# Nanobody side chains at the surface of a Listeria HTH protein

The target is an HTH domain-containing protein from Listeria.

Target sequence: MEYKEISDENLTGFIEVLQKDFAFSEQDFYLLFGMSTERLKRLSPESDDYALLYNRLASLVLPFTSEISADERLETLIDYLHTGLKIPYPIIASYACVEEIELKKFVNGQFGILLDSKKFEAYTKLNTLYNILTDPHNFFFSRM

Starting nanobody, numbered sequentially along the chain: EVQLVESGGGLVQAGGSLRLSCVASGIKSLGFIMAWYRQPPGNERDWVATIGKRRTIYADSVKGRFTVSRDNAKNTLYLQMNSLEPEDTATYYCWDFFGQIWGQGTLVTVSS

Predicted structure:
């Protein structure tokens, strides 16, 4: 696995990636950021808005331009459930419709233990479970 | 609420060392792909390093001087900075690659 570095991880670089690689128009920037690309590019690093807008632009670019594999993304989701939310592997495996031993081997790097169709089903179901458990309108862990 | 808190910054002489910490709290533990960024005064943020489950990569400007590590039991990410130069002066941020959460940063000032 390799992480792809973006050479210009600044506001201008993120905007250019969104325009060139993700088909953003000026209207899309107005919708998501409330301002033109010209204003975004001129934003001072010391302005009150810089950190917020940098974080929003970075979050639309960096997770999708890094060469993180689909296998790694499923692995990370399982790790969030197990290590992050302390959910036992048997429960995770049940929601994912896979065997517990397969799940454990998968998160140990044996990505070939699951067929691609099983990986797809597991990802969609586990992502739904994660979203339900972490939704601030639910009372599973912390109150919002 | 999930948050990342950086600490360990301060004033250090050129050639010196500092170790920064980033602690994750709340429902989510420390992310499995984490990064360090820095923002020099009056400048934009620059990428420093990324640590994944199996690999760590560094910006050319810090290779051989900076080392990222993590302690999952303490939910903590570390940045060991050696051979510090005045150009390393910046506010340092940790970032959860998939959690999209930034901390408030910790200031490192390297005097000549």
């Amino acid at each position: 696995m390799e992480y792809k570095e973006i050479s210009d991880e600044n506001l201008t670089g993120f905007i250019e990636v969104l325009q060139k690689d993700f088909a953003f128009s000026e209207q899309d920037f107005y919708l998501l950021f409330g301002m033109s690309t010209e204003r975004l590019k001129r934003l001072s690093p010391e302005s009150d808005d810089y950190a917020l807008l940098y974080n929003r632009l970075a979050s639309l670019v960096l997770p999708f331009t890094s060469e993180i594999s689909a296998d790694e993304r499923l692995e990370t989701l399982i790790d969030y459930l197990h290590t992050g939310l302390k959910i036992p592997y048997p429960i995770i495996a049940s929601y994912a419709c896979v065997e517990e031993i397969e799940l454990k081997k998968f998160v140990n790097g044996q990505f070939g233990i699951l067929l691609d169709s099983k990986k797809f089903e597991a990802y969609t179901k586990l992502n739904t479970l994660y979203n339900i458990l972490t939704d601030p309108h639910n009372f599973f862990f912390s109150r919002m | 609420e999930v948050q990342l808190v950086e600490s360990g910054g301060g004033l250090v002489q050129a050639g010196g060392s500092l170790r920064l910490s980033c602690v994750a709290s709340g429902i989510k533990s420390l992310g499995f792909i984490m990064a360090w960024y820095r923002q020099p005064p009056g400048n934009e943020r620059d990428w420093v390093a990324t640590i994944g489950k199996r690999r760590t990569i560094y910006a050319d400007s810090v290779k051989g001087r900076f080392t990222v590590s993590r302690d999952n039991a303490k939910n903590t990410l570390y940045l060991q900075m050696n051979s510090l130069e005045p150009e390393d002066t910046a506010t340092y941020y940790c970032w959860d690659f998939f959690g999209q959460i930034w901390g408030q940063g910790t200031l490192v000032t390297v005097s000549s």

All structures and binding effects described here are computed rather than measured, and may be mistaken.

## The binder's loops near target Y3 and Y80

With I57V and G99I in the starting binder, predicted binding holds steady. Valine, one carbon shorter than isoleucine, still rests against target Y3. Binder I99 only grazes target Y80, as glycine did, and brushes Y130. The binder settles differently, gaining a salt bridge from its R55 to target E72 but losing contact between its F97 and target L62. The starting design remains the template, the best design so far, on which each step builds.

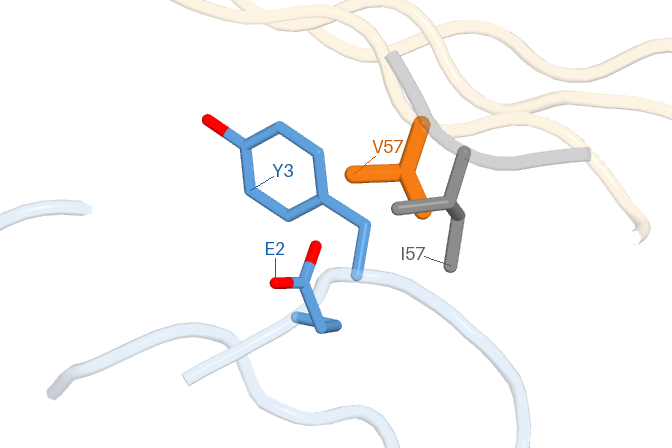
The I57V swap beside target E2 and Y3, with the old side chain gray, the new one orange and target residues blue. Each close-up shows one of several predicted models, with close polar atoms joined by dashes; a bond that most other predictions lack is treated as absent in the text.

For the variant carrying S29A, I57V, D96Y and F97L, the predicted strength of binding shrinks sharply. No reliable bound structure emerges, so only the former contacts offer clues. Binder D96 hydrogen-bonds to target Y80 in the template, and binder F97 covers target L62, P63, S66 and I68. A bulky tyrosine may disrupt that bond, and leucine may cover the largely nonpolar patch less fully. The swaps are dropped.

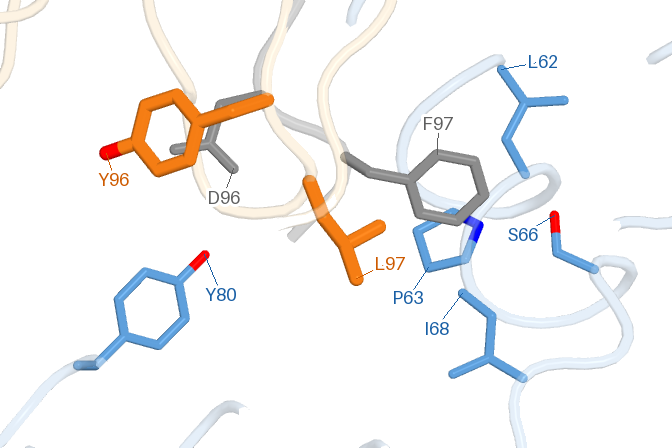
F97L and D96Y, laid onto the earlier pose, with target L62, P63, S66, I68 and Y80.

The next step makes four swaps: I27H, I33G, T50F and R55L. The predicted outcome is a steep decline, with the binder's placement uncertain. All four original residues touch the target: I27 at F141, I33 at Y3 and I68, T50 at Y3, and R55 through a hydrogen bond to the M1 backbone. Glycine removes a nonpolar side chain and leucine cannot donate arginine's bond, either of which could contribute. The template stands.

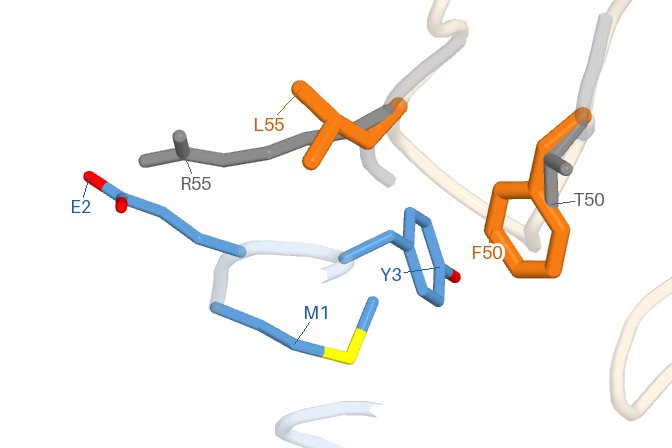
R55L and T50F, laid onto the earlier pose, near target M1, E2 and Y3.

In this binder, S29L and G31D together reduce predicted binding, and the complex cannot be modelled with confidence. Originally, binder S29 skims target T83 and G84, and binder G31 skims Y80. Such light contacts explain little, though an aspartate here may be unwelcome near target D79. Neither swap is kept.

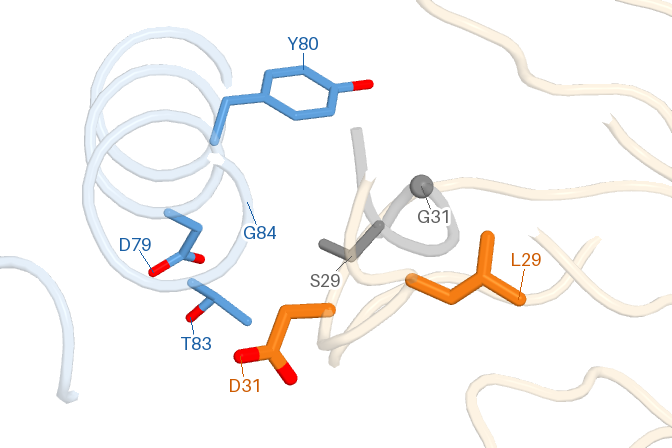
G31D and S29L, laid onto the earlier pose, beside target D79, Y80, T83 and G84.

## The target helix from E75 to Y80

The combination of F32W, K53Y, D96Y and G99A is predicted to hurt binding badly, and yields no dependable structure. In the template, binder K53 forms salt bridges with target E75 and D79, which neutral tyrosine cannot reproduce. Tryptophan also needs more room than binder F32 occupies against target D79, Y80 and T83, and the bond from binder D96 to target Y80 is again at risk. The cause cannot be singled out, and the set is discarded.

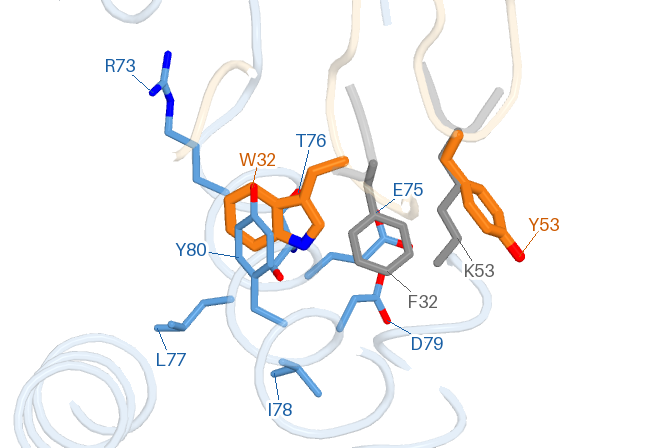
K53Y and F32W, laid onto the earlier pose, along target E75, T76, D79 and Y80.

The G31S, I33L, F98M and G99Q substitutions enhance predicted affinity for the target. Where binder F98 lay against target I68, R73 and T76, M98 nestles among T76, L77, Y80 and Y130, and its backbone hydrogen-bonds to Y130. A flexible, nonpolar methionine may follow this surface better than a rigid ring. Binder S31 and Q99 turn glancing contacts with target Y80 into firm ones, while binder L33 keeps target I68 and exchanges Y3 for T76.

The whole binder also moves. Its framework residue Y37 gives up a hydrogen bond to target E9 and meets L62, its Q39 and R45 gain contacts with target Y54, and its F32 leaves target Y80 and T83. Credit belongs to the four swaps jointly, and this variant becomes the template.

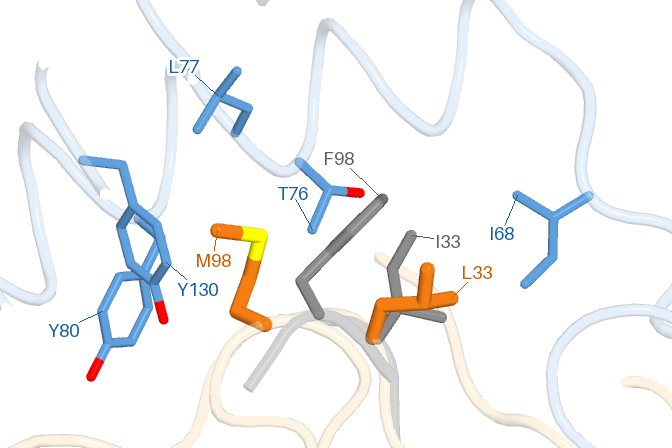
F98M and I33L, with the old binder laid onto the new pose, among target I68, T76, L77, Y80 and Y130.

## CDR2 and CDR1 along the target's acidic residues

With L30Y, T50K, R54W and R55Y, predicted binding weakens greatly, and no trustworthy arrangement is found. In the new template, binder R54 pairs with target E75 and R55 with E72, and they hydrogen-bond to the backbones of target V107 and E67, respectively. Aromatic replacements forfeit both positive charges. Lysine at binder position 50 also introduces a charge where threonine touched the nonpolar target I68, another possible cost. None is retained.

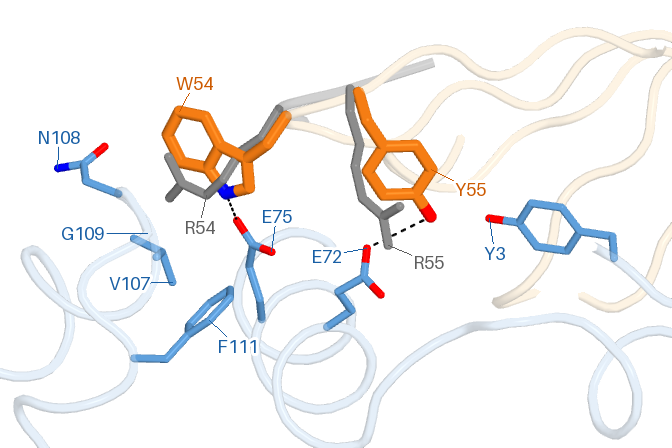
R54W and R55Y near target E72, E75, V107 and F111.

For the I27A and R55H variant, the modelled strength of binding shrinks. Binder position 27 makes no lasting contact before or after. Histidine at 55, shorter than arginine and mostly uncharged, merely grazes target E72, losing both the salt bridge and the bond to the E67 backbone. This makes R55H the likelier cause, although it is not tested alone. Binder F97 also loses target S66, and the template is unchanged.

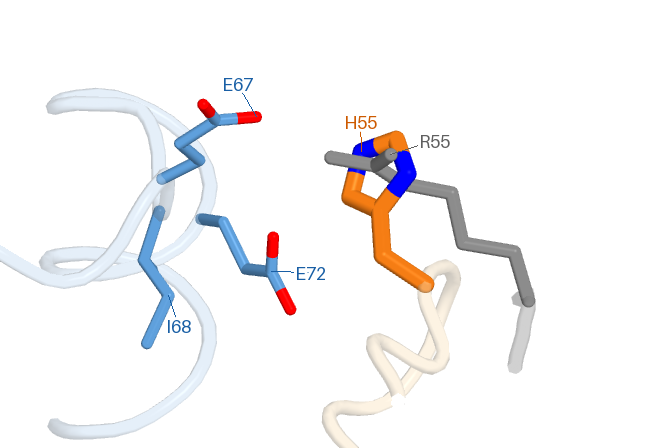
R55H beside target E67, I68 and E72.

Another step combines L30V, S31W, F32Y and R55Y. The computed outcome is a large decline, without a credible bound structure. Tyrosine at binder position 55 again removes the charge that pairs with target E72. Tryptophan may also crowd the spot where the small binder S31 fits against target Y80. All four swaps are set aside.

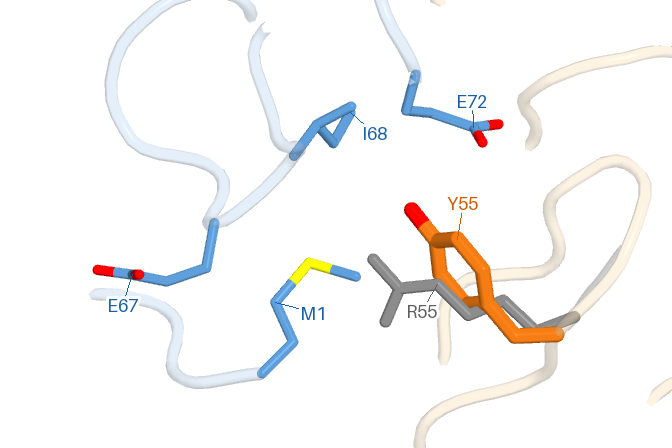
R55Y with target M1, E67, I68 and E72.

In this binder, S31D and F32Y reduce predicted binding. Binder Y32 lies against target D79 just as phenylalanine did, but D31 loses serine's contact with target Y80 and finds no stable replacement. As with G31D, a carboxylate may be poorly suited to the neighbourhood of target D79, though an effect of the added tyrosine hydroxyl cannot be excluded. The pair is not adopted.

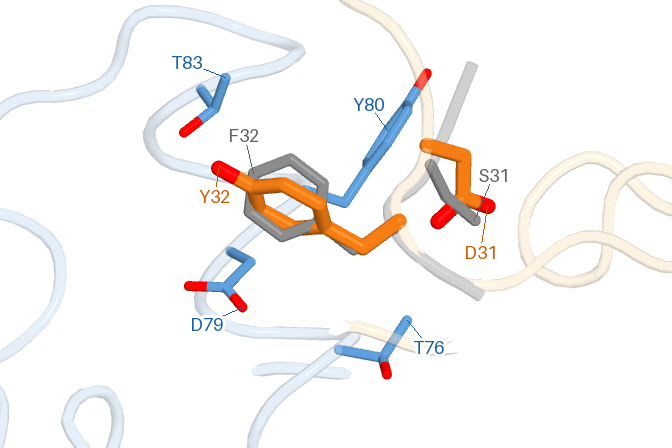
F32Y and S31D facing target T76, D79, Y80 and T83.

The paired K53R and M98F change hurts predicted binding severely, despite preserving most local contacts. Binder R53 keeps the salt bridges to target E75 and D79, though it fits less closely against D79. Binder F98 touches the same residues as methionine but loses the backbone hydrogen bond to target Y130. The binder repositions, and its framework loses contacts with target Y54 and S59. The bulkier side chains may prevent the loops and framework from seating together. The template stays.

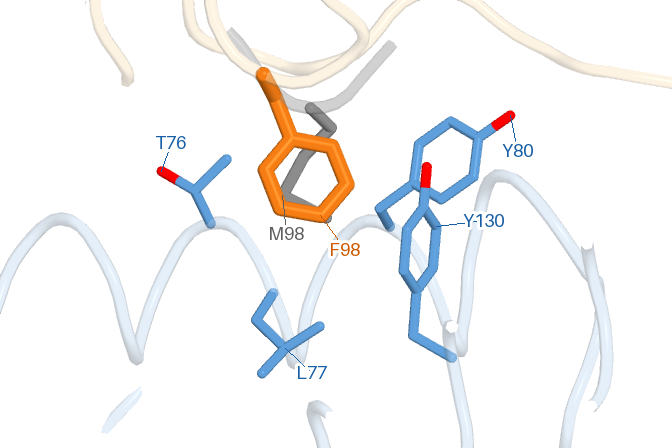
M98F among target T76, L77, Y80 and Y130.

The T50I, K53M, R55N and Q99M substitutions greatly reduce predicted affinity, leaving the binding mode unresolved. Methionine resembles binder K53 in shape but lacks the charge for target E75 and D79, and asparagine has neither the charge nor the reach of binder R55 toward target E72. Lost charge pairing is a plausible explanation, but the swaps at binder positions 50 and 99, next to target I68 and Y80, may contribute. These too are dropped.

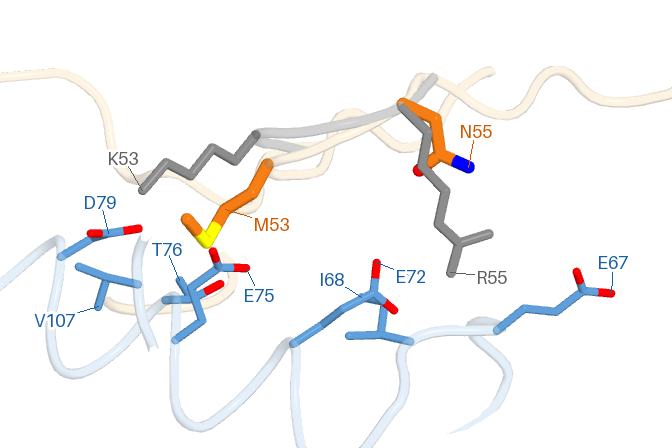
K53M and R55N, laid onto the earlier pose, near target E67, E72, E75, D79 and V107.

## The interface margins at target G84, E72 and E75

With S29Q and I57R, predicted binding improves. Binder Q29 keeps serine's backbone hydrogen bond to target Y80, and its longer side chain reaches G84. Binder I57 had no persistent contact, whereas R57 forms a salt bridge with target E72 and bonds to the E67 backbone. Binder R55 gives up those same interactions, so this is a handover between arginines. Binder F32 also regains target T83, and binder Q99 hydrogen-bonds to target Y80. The gain may lie partly in this closer CDR1 fit. Both swaps enter the template.

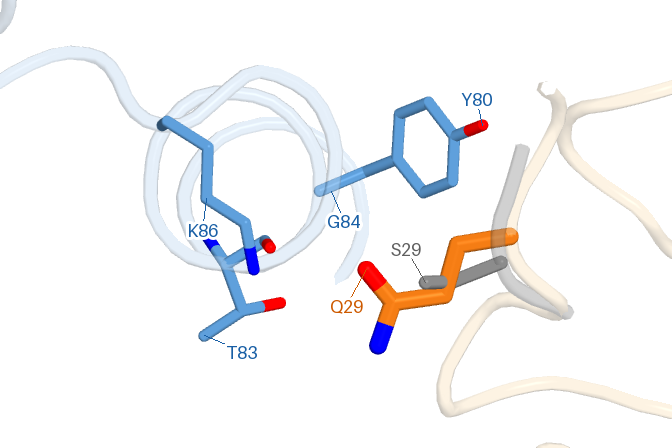
S29Q beside target Y80, T83, G84 and K86.

For the variant with K28P, Q29F, L30P and R54E, the expected strength of binding shrinks. Binder F29 loses the backbone bond to target Y80, perhaps because the flanking prolines constrain the loop. Binder E54 touches target F111 and bonds to the G109 backbone, but places a negative charge beside target E75, where arginine made a salt bridge. Binder K53 loses its bridge to E75 as well. The new contacts apparently fail to compensate, and the template is retained.

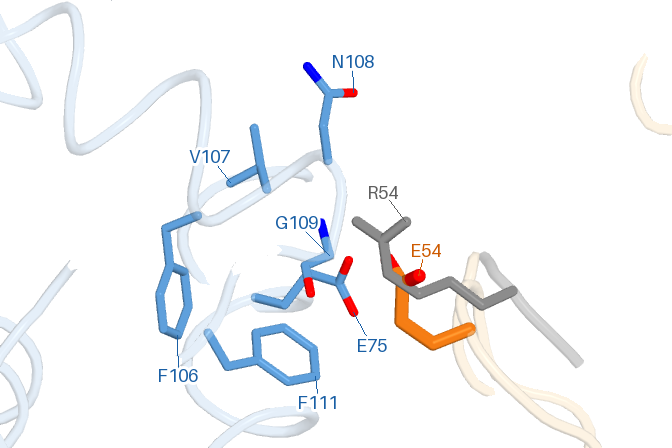
R54E with target E75, V107, G109 and F111.

## CDR3 over the target's nonpolar surface

A further step introduces Q29K, K53R, F97N and M98G. The predicted outcome is a marked decline, and the binder cannot be reliably placed. Polar asparagine replaces the binder ring covering target P63, S66 and I68, while glycine removes the side chain lying against target T76, L77, Y80 and Y130. Losing so much nonpolar surface is probably costly, although K53R also appeared in an earlier large predicted loss. Nothing is carried forward.

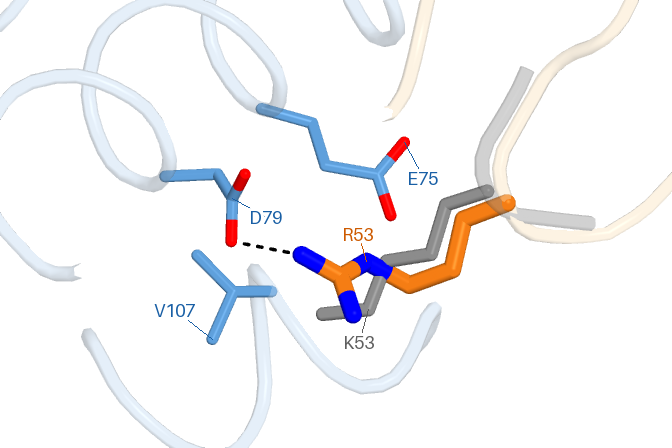
K53R beside target E75, D79 and V107.

In this binder, F32A, T50A, W95F and F97Y reduce predicted binding. Binder Y97 preserves phenylalanine's contacts, and position 50 has no consistent partner either way. The smaller F95 keeps target P63 but loses S59, and A32 only brushes target T76 and D79, where the ring rested on D79 and T83. Binder Q29 loses its bond to target Y80, and binder K53 its bridge to target E75. Trimming the large side chains may loosen their neighbours. The swaps are left behind.

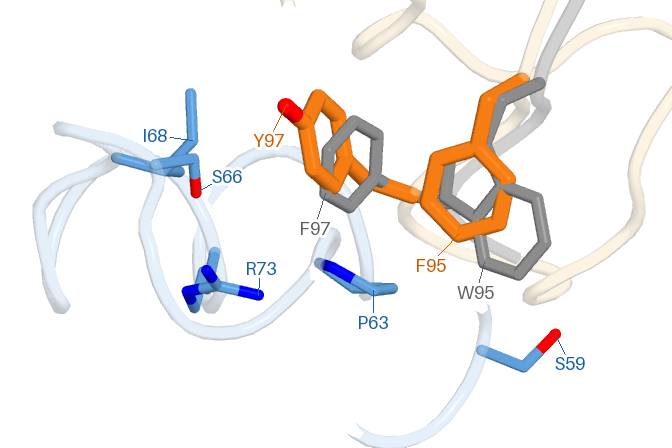
F97Y and W95F against target S59, P63, S66, I68 and R73.

The S31D and F97L change is predicted to hurt binding heavily, and gives no convincing complex. Aspartate again replaces the binder serine next to target Y80, and leucine again replaces the ring over target P63, S66 and I68. Both swaps have appeared only in variants predicted to bind less well, but neither is isolated. The template is kept.

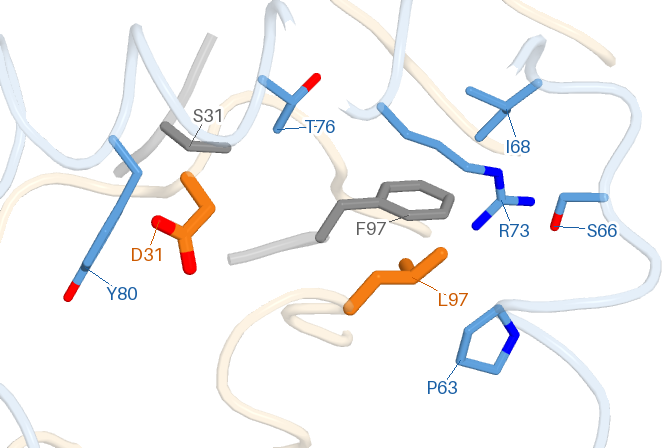
F97L and S31D with target P63, S66, I68, T76 and Y80.

## The complex as a whole

The best design overall carries S29Q, G31S, I33L, I57R, F98M and G99Q. It is predicted to bind far better than the starting nanobody, with moderate confidence in the modelled interface.

Final sequence: EVQLVESGGGLVQAGGSLRLSCVASGIKQLSFLMAWYRQPPGNERDWVATIGKRRTRYADSVKGRFTVSRDNAKNTLYLQMNSLEPEDTATYYCWDFMQQIWGQGTLVTVSS

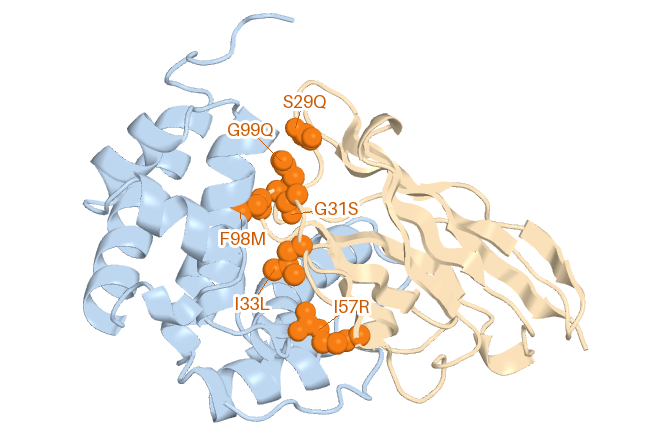
The whole final complex, with the target pale blue, the binder pale orange and side chains that differ from the start as orange spheres.

## What the target asks of a binder

The predictions favor positive charge facing target E72, E75 and D79, supplied by binder K53, R54 and an arginine at 55 or 57. Beside it they favor nonpolar cover: methionine at binder position 98 against target T76, L77, Y80 and Y130, an aromatic ring at 97 over P63, S66 and I68, and leucine at 33 against I68 and T76. Binder W95 spans target S59 and P63, while framework residues Y37, Q39, R45 and W102 hold the helix from target Y54 to L62.

Around target Y80, the preferred binder combination is a small, neutral S31, glutamines at 29 and 99, and F32 against target D79 and T83. The predictions argue against aspartate at binder position 31, neutral or acidic replacements for the CDR2 charges, and smaller side chains at 32, 95 and 97. Even the mild-looking K53R and M98F fare poorly together. Because every step changes several residues, these preferences rest on combinations and are less certain for any single swap.